Engineer: What surface does this nanobody cover?

Analyst: A mostly helical face of YerC/YecD, a TrpR-related protein from Bacilli, along with a neighbouring loop. All structures and outcomes here are model predictions, not measurements.

Engineer: The target sequence is: MRIDQLKEQDIETFFKAVMSLENVDECYDFFDDLMTLKEMKIFLMRFNVAQMLLDGKTYQEIEEETHASTAIISRVKRSCEEGNQSYQLLRDRLVKQDRLIIEEAQGFKH

The starting binder is: QVQLVESGGGLVQAGGSLRLSCAASGSIFSLNIPGWYRQAPGKQRELVAAILSYGVIEYADSVKGRFTISRDNAKNTVYLQMNSLKPGDTAVYYCNLINIDLVSYENYWGQGTQVTVSS

The predicted pose of the binder on its target:
């Protein structure tokens, strides 16, 4: 893992802080304090590229939608194929959470 | 608060088509789950279709391939295109919207629109 090249305590403290966020407003406040608008746009672009790759979109479709360069798309694609599969895991988790919300809100039983 | 208004219901012959619309207004969160549900007389309300995160769509097995849910975010409107209608599709159809926060949700319903499919 490339991020394990950082000091272990600094990484753990940062991850614990992120995992302690309780709602979307706290996420907005924390990332607005942490990053510039430019940095956030780059994060969102890479996240969106990953999602479009998981959807099976072509490089042309991804470039048109995200304005990402071919170099950025290729880097994100390598992470999707050769990395930790975190984009797919979180995608599946969020979809499952939505199904559970429907079941709870509408009173359906499993 | 969110208000939902359905339209497009009515009487149609078996094999026919209808398109339902649900106009949403009020405080709609960026994270939300719009959906269509139906309730036939003497039966429990059931899910027909919903749009989940990433545009993942859930359909009831009984309507797959015949019904299509879609949304127009600019108009805050959710649609249900119903093709190849059967008498068993006769029900009151309800628009639903679930506003989502990370720790909670708000559940909103329309008043319903009648769909009647004659043989």
């Amino acid at each position: 893992m490339r991020i394990d090249q950082l000091k272990e305590q600094d990484i753990e403290t940062f991850f614990k802080a992120v995992m302690s966020l309780e709602n979307v407003d706290e996420c907005y406040d924390f990332f607005d304090d942490l990053m510039t608008l430019k940095e956030m746009k780059i994060f969102l672009m890479r996240f969106n590229v990953a999602q479009m790759l998981l959807d099976g979109k072509t490089y042309q479709e991804i470039e048109e939608e995200t304005h990402a360069s071919t170099a950025i798309i290729s880097r994100v694609k390598r992470s999707c194929e050769e990395g930790n599969q975190s984009y797919q895991l979180l995608r599946d988790r969020l979809v499952k959470q939505d199904r559970l919300i429907i079941e709870e809100a509408q009173g359906f039983k499993h | 608060q969110v208000q939902l208004v359905e339209s497009g219901g009515g009487l149609v012959q078996a094999g026919g088509s209808l398109r339902l619309s649900c106009a949403a207004s009020g405080s709609i969160f960026s994270l939300n789950i719009p959906g269509w549900y139906r309730q036939a007389p003497g039966k429990q309300r059931e899910l027909v279709a919903a749009i989940l995160s990433y545009g993942v769509i859930e359909y009831a097995d009984s309507v797959k391939g015949r019904f299509t849910i879609s949304r127009d975010n600019a108009k805050n409107t959710v649609y249900l295109q119903m093709n190849s209608l059967k008498p068993g599709d006769t029900a009151v159809y309800y628009c639903n919207l679930i506003n989502i926060d990370l720790v909670s949700y708000e559940n909103y319903w329309g008043q319903g629109t009648q769909v009647t499919v004659s043989s």

Where do they meet?

Analyst: Numbering each chain sequentially, with no antibody scheme, the binder's CDR2 covers target Gln51 and the helix from Arg91 to Arg99. CDR3 lies over target Ile101 to Gln106 and reaches Asn23 and Val24.

Engineer: Can Y54F/V103G out-bind the starting design?

Analyst: Yes, it is predicted to, and both substitutions carry forward. In CDR2, Phe54 keeps the tyrosine's contacts with target Gln51, Arg91 and Leu94 and adds Phe47. In CDR3, Gly103 gives up a faint touch on target Glu22, while binder Asp101 gains a hydrogen bond to the target's Val24 backbone. Either substitution could be responsible.

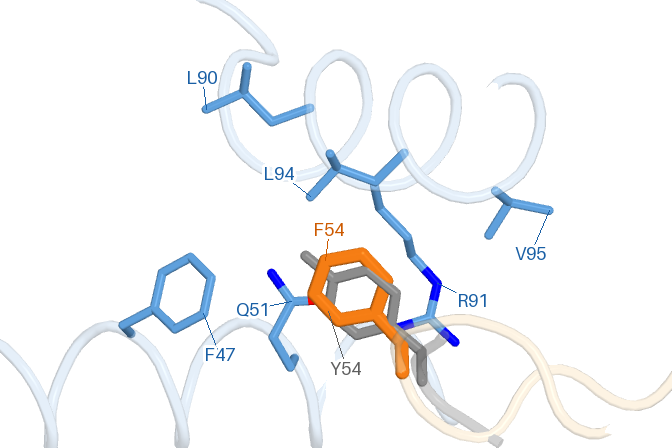
Y54F beside target Phe47, Gln51, Arg91 and Leu94, with the old side chain gray, the new one orange and target residues blue. Throughout, dashed lines are the polar contacts of just the one model drawn; the text follows the consensus of the predictions, so the two can differ.

Engineer: Tell me whether F54W gains or loses affinity.

Analyst: It loses predicted affinity. Tryptophan reaches target Leu54 and Tyr87 but leaves Leu94, and binder Asp101 loses its hydrogen bond. The larger ring probably needs a different seat.

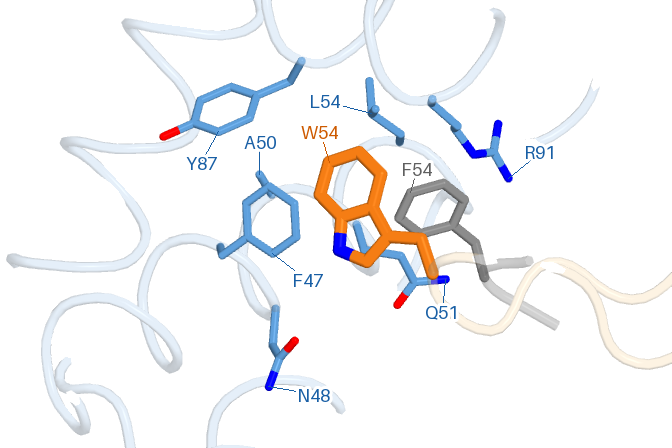
F54W among target Phe47, Gln51, Leu54, Tyr87 and Arg91.

Engineer: Is binding impaired by F54Y?

Analyst: Yes, predicted binding is impaired. Tyrosine touches the same target residues, so contacts don't explain it. Its hydroxyl may be shedding water without finding a partner. This reversal suggests phenylalanine contributed to the earlier gain.

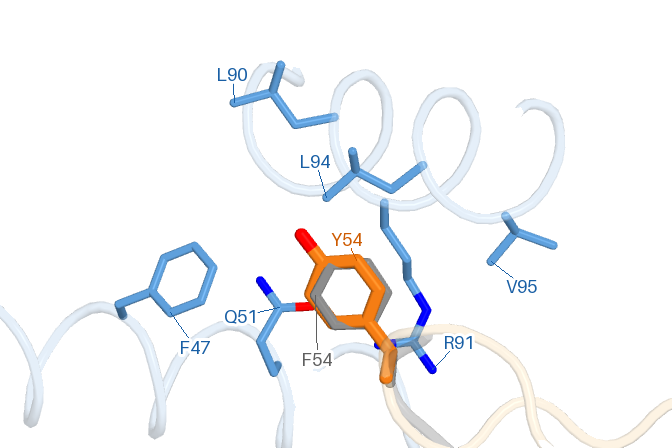
F54Y near target Phe47, Gln51, Arg91 and Leu94.

Engineer: Is I57L/I100V/L102I an upgrade?

Analyst: Yes, a predicted upgrade, and it becomes the best design so far. Binder position 57 stays off the target, Val100 still meets target Ile101, and Ile102 still meets target Glu22 and Asn23. Binder Ile33, Leu52 and Asp101 newly touch target Ile101, Arg99 and Val24, respectively. The fit may be snugger, but no single substitution can be credited.

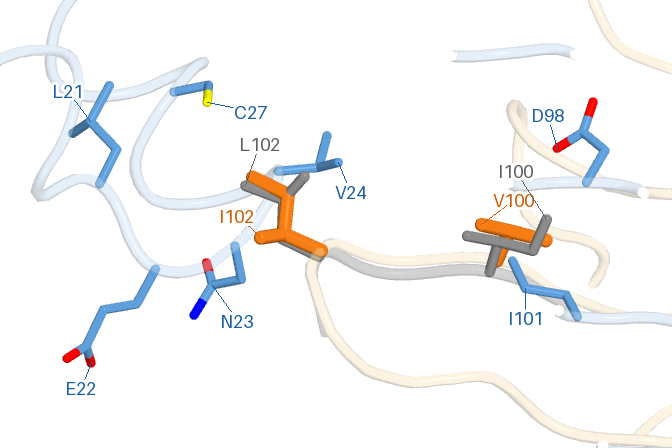
L102I and I100V with target Glu22, Asn23, Val24 and Ile101.

Engineer: How does I33P affect recognition of the target?

Analyst: Predicted recognition suffers badly. Proline in CDR1 keeps isoleucine's contacts with target Asp98, Ile101 and Ile102, but framework Tyr37 loses its hydrogen bond to target Gln106 and its contact with Phe108. Proline's rigid ring and missing amide hydrogen may distort the supporting backbone.

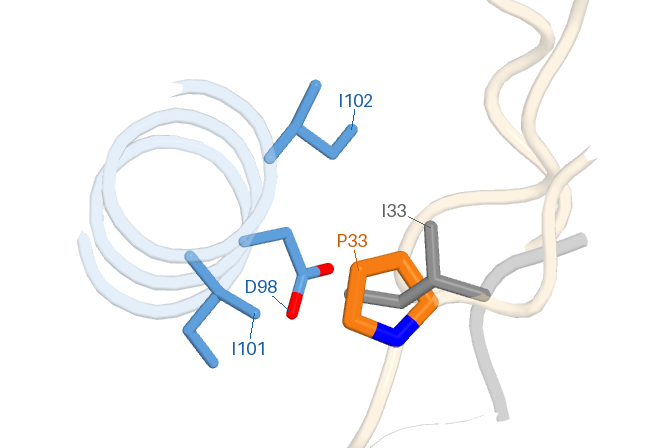
I33P against target Asp98, Ile101 and Ile102.

Engineer: Can A50W out-bind the best design so far?

Analyst: No, it falls short in the predictions. Alanine only grazes target Ile102, whereas tryptophan rests against it. However, binder Leu52 and Val56 lose target Arg99 and Val95, so the bulk may prop CDR2 away from the helix.

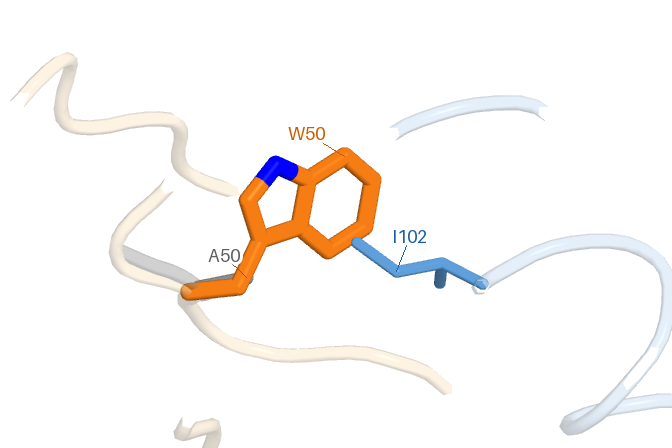
A50W next to target Ile102.

Engineer: Does S53E/F54L/Y105I gain or lose affinity?

Analyst: It is expected to lose affinity. Glu53 replaces serine's side-chain hydrogen bond to target Asp98 with a nearby like charge. Leu54 keeps phenylalanine's partners, while Ile105 retains target Ala105 but drops Ile101 and Glu104. Repulsion and reduced coverage are both plausible causes.

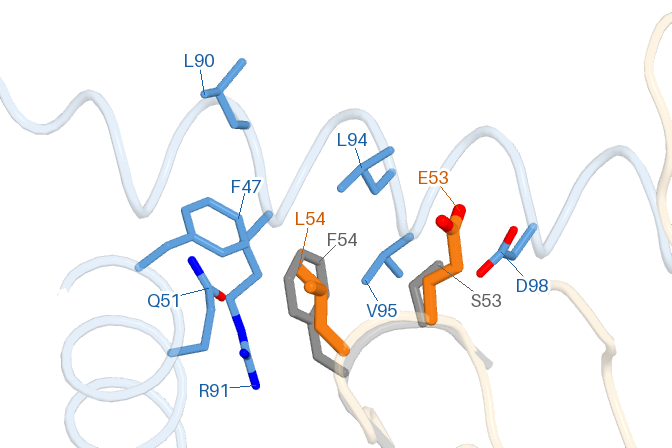
F54L and S53E near target Phe47, Leu94 and Asp98.

Engineer: Does F54Y/D101L/N107G impair binding?

Analyst: Yes, severely, by prediction. Binder Leu101 still touches target Val24 but cannot hydrogen-bond to its backbone as aspartate does. Gly107 loses asparagine's hydrogen bonds to target Gln106 and the Ala105 backbone, and the binder shifts position. Tyr54 is already unfavourable alone, and losing these CDR3 anchors probably adds to the cost.

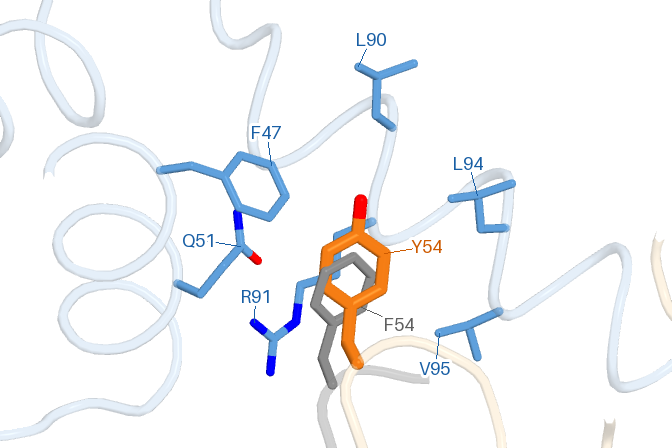
F54Y with target Phe47, Gln51, Arg91 and Leu94.

Engineer: Is S53A an upgrade?

Analyst: No, more of a predicted sidegrade, so serine stays. Alanine loses the side-chain hydrogen bond to target Asp98, keeps the backbone one, and nestles against target Leu94 and Val95. The nonpolar contact may offset the loss.

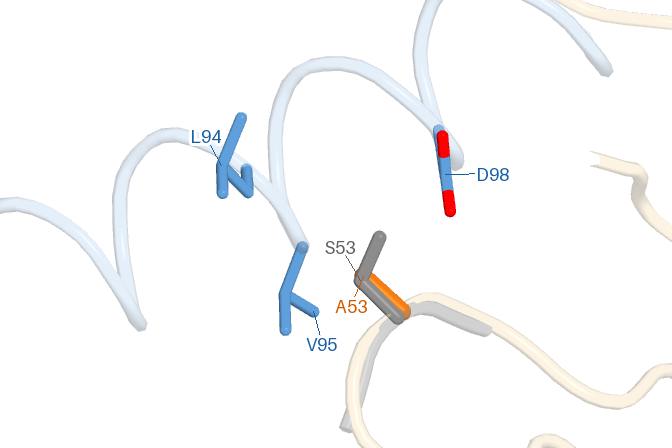
S53A beside target Leu94, Val95 and Asp98.

Engineer: Could you help me understand the effect of S53K on recognition?

Analyst: Modelled recognition suffers. Lysine trades serine's side-chain hydrogen bond for a salt bridge with target Asp98 and touches Leu94, but binder Asp101 lets go of target Val24. A long side chain may disturb the fit despite its complementary charge.

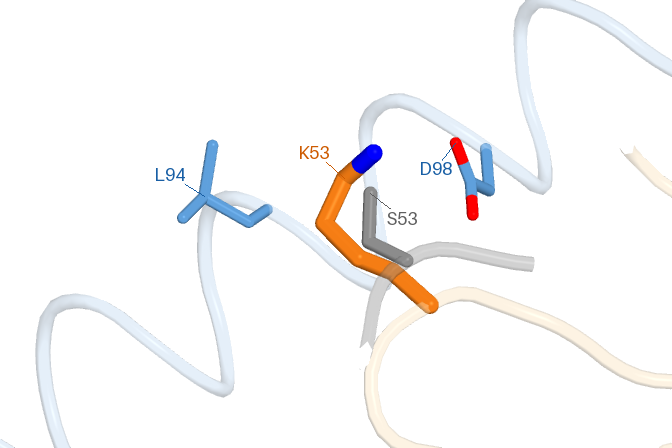
S53K with target Leu94 and Asp98.

Engineer: Can F54I out-bind the best design so far?

Analyst: No, it is computed to fall short. Isoleucine keeps target Gln51, Arg91 and Leu94 but misses Phe47, and binder Asp101 loses its hydrogen bond. A branched side chain seems a poor replacement for the flat ring.

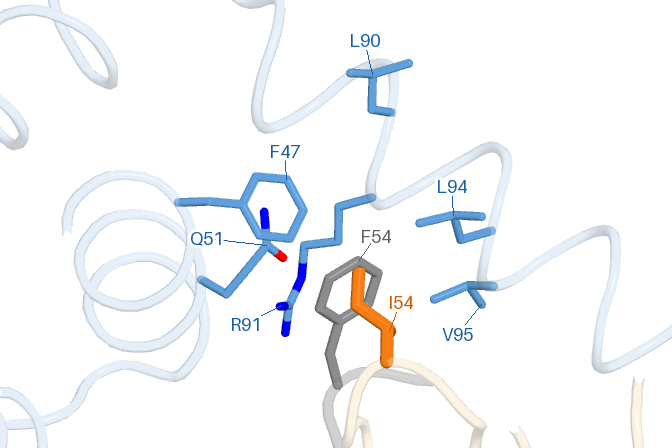
F54I near target Phe47, Gln51, Arg91 and Leu94.

Engineer: Tell me whether F54V/V100I gains or loses affinity.

Analyst: Predicted affinity drops. Val54 misses both target Phe47 and Arg91, while binder Ile100 touches target Ile101 just as valine does. The shrunken side chain at 54 is the likelier cause, though it isn't isolated here.

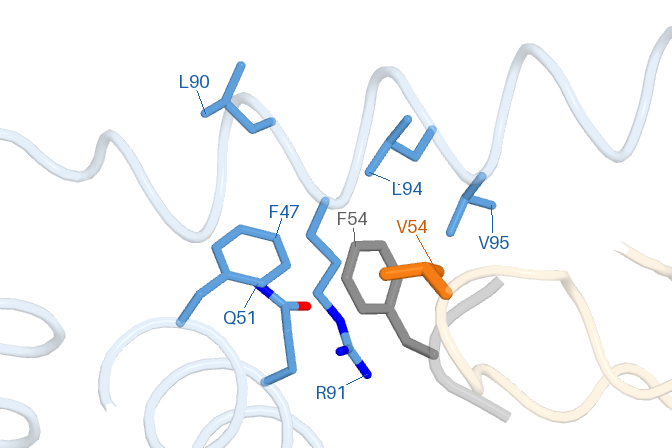
F54V near target Phe47, Gln51, Arg91 and Leu94.

Engineer: Is binding impaired by F29R?

Analyst: Not at all; predicted binding is enhanced, and the mutant becomes the best design so far. In CDR1, Phe29 has no lasting target contact, and arginine only brushes target Val24, which hardly explains the gain. Positive charge may suit the acidic target residues in that region.

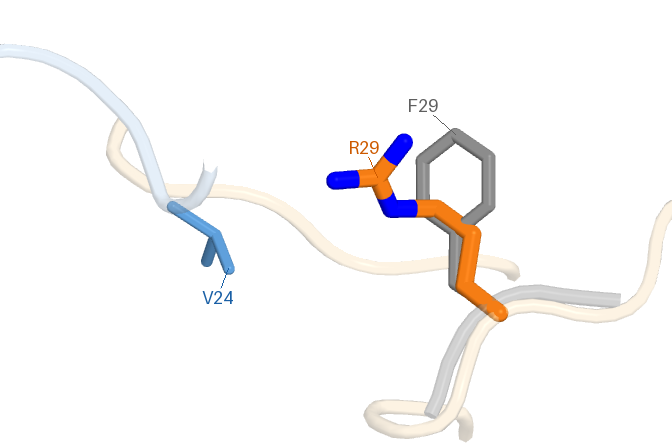
F29R near target Val24.

Engineer: Is N96Q/D101F an upgrade?

Analyst: No, a large predicted downgrade. Binder Asn96 has no stable contact by now, and glutamine merely skims target Ala105. Phe101 loses aspartate's contacts with target Asn23 and Val24, hydrogen bond included, which may leave that part of CDR3 untethered.

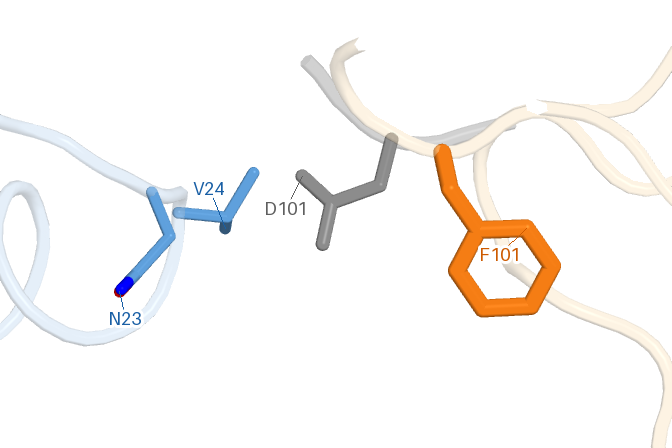
D101F near target Asn23 and Val24.

Engineer: What does I33N/L52Q/I98A do to recognition?

Analyst: Recognition suffers in the model. Binder Asn33 and Gln52 gain hydrogen bonds to target Asp98, but Asn33 and Ala98 lose the isoleucines' contacts with target Ile102. The binder shifts, and its Glu58 loses the salt bridge to target Arg99. The new polar bonds apparently don't repay the lost hydrophobic packing.

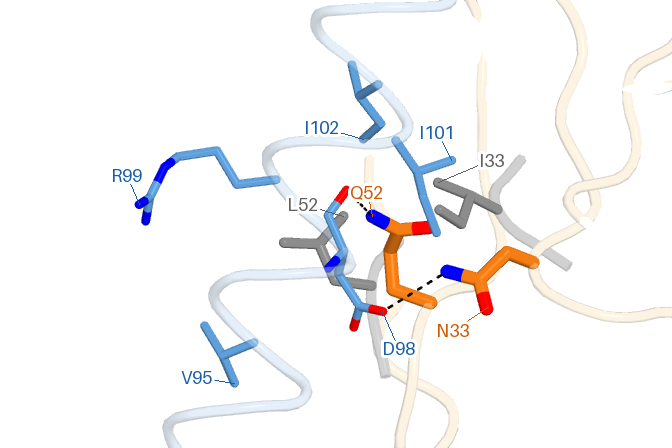
L52Q and I33N with target Asp98, Arg99, Ile101 and Ile102.

Engineer: Can S53A/D101I/Y105R out-bind the best design so far?

Analyst: No, it is predicted to fall far short. Binder Ile101 loses aspartate's hold on target Asn23 and Val24. Arg105 forms a salt bridge with target Glu104 but drops Ala105, and binder Asn107 loses its bond to that residue's backbone. Ala53 keeps its backbone bond to target Asp98 and is about neutral alone, so suspicion falls on the CDR3 substitutions.

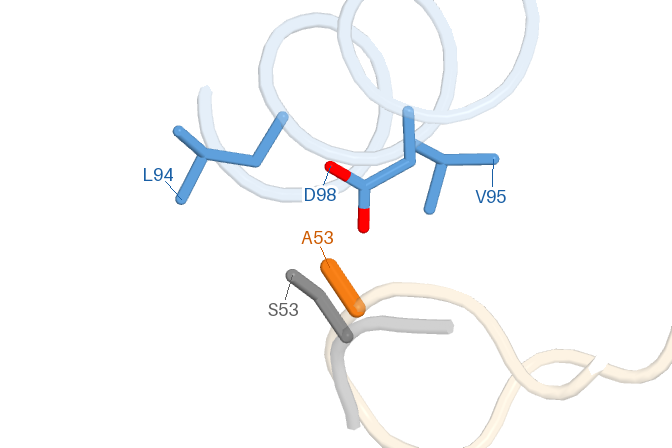
S53A near target Leu94, Val95 and Asp98.

Engineer: Which design is best overall?

Analyst: The one carrying F29R/Y54F/I57L/I100V/L102I/V103G, predicted to bind far better than the start, with a confidently modelled interface.

Its sequence is: QVQLVESGGGLVQAGGSLRLSCAASGSIRSLNIPGWYRQAPGKQRELVAAILSFGVLEYADSVKGRFTISRDNAKNTVYLQMNSLKPGDTAVYYCNLINVDIGSYENYWGQGTQVTVSS

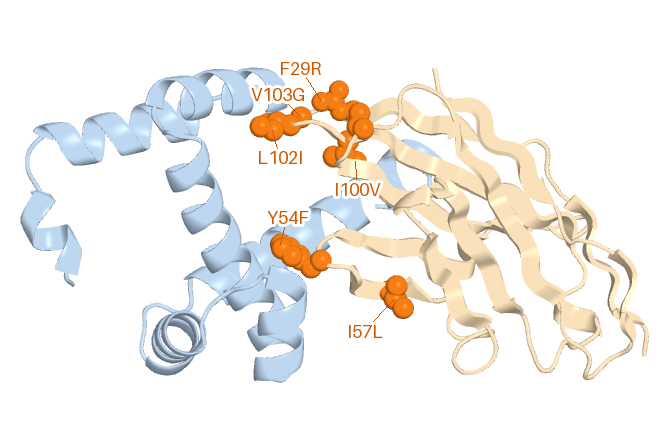
The final complex, with the target pale blue, the binder pale orange and side chains that differ from the start as orange spheres.

Engineer: So what does this target want from a binder?

Analyst: The predictions favor phenylalanine at binder position 54, against target Phe47, Gln51, Arg91 and Leu94, and a small residue at 53 whose backbone bonds to target Asp98. Binder Ile33, Ile98, Val100 and Tyr105 give hydrophobic cover around target Ile101 and Ile102, while Glu58 pairs with target Arg99. Binder Asp101 and Asn107 bond to the target backbone at Val24 and Ala105, and arginine is preferred to phenylalanine at 29.

They disfavor proline at binder position 33, tryptophan at 50, long charged side chains at 53, and tyrosine, tryptophan or aliphatic residues at 54. Every mutant with a hydrophobic replacement for binder Asp101 fares far worse, though always alongside other substitutions.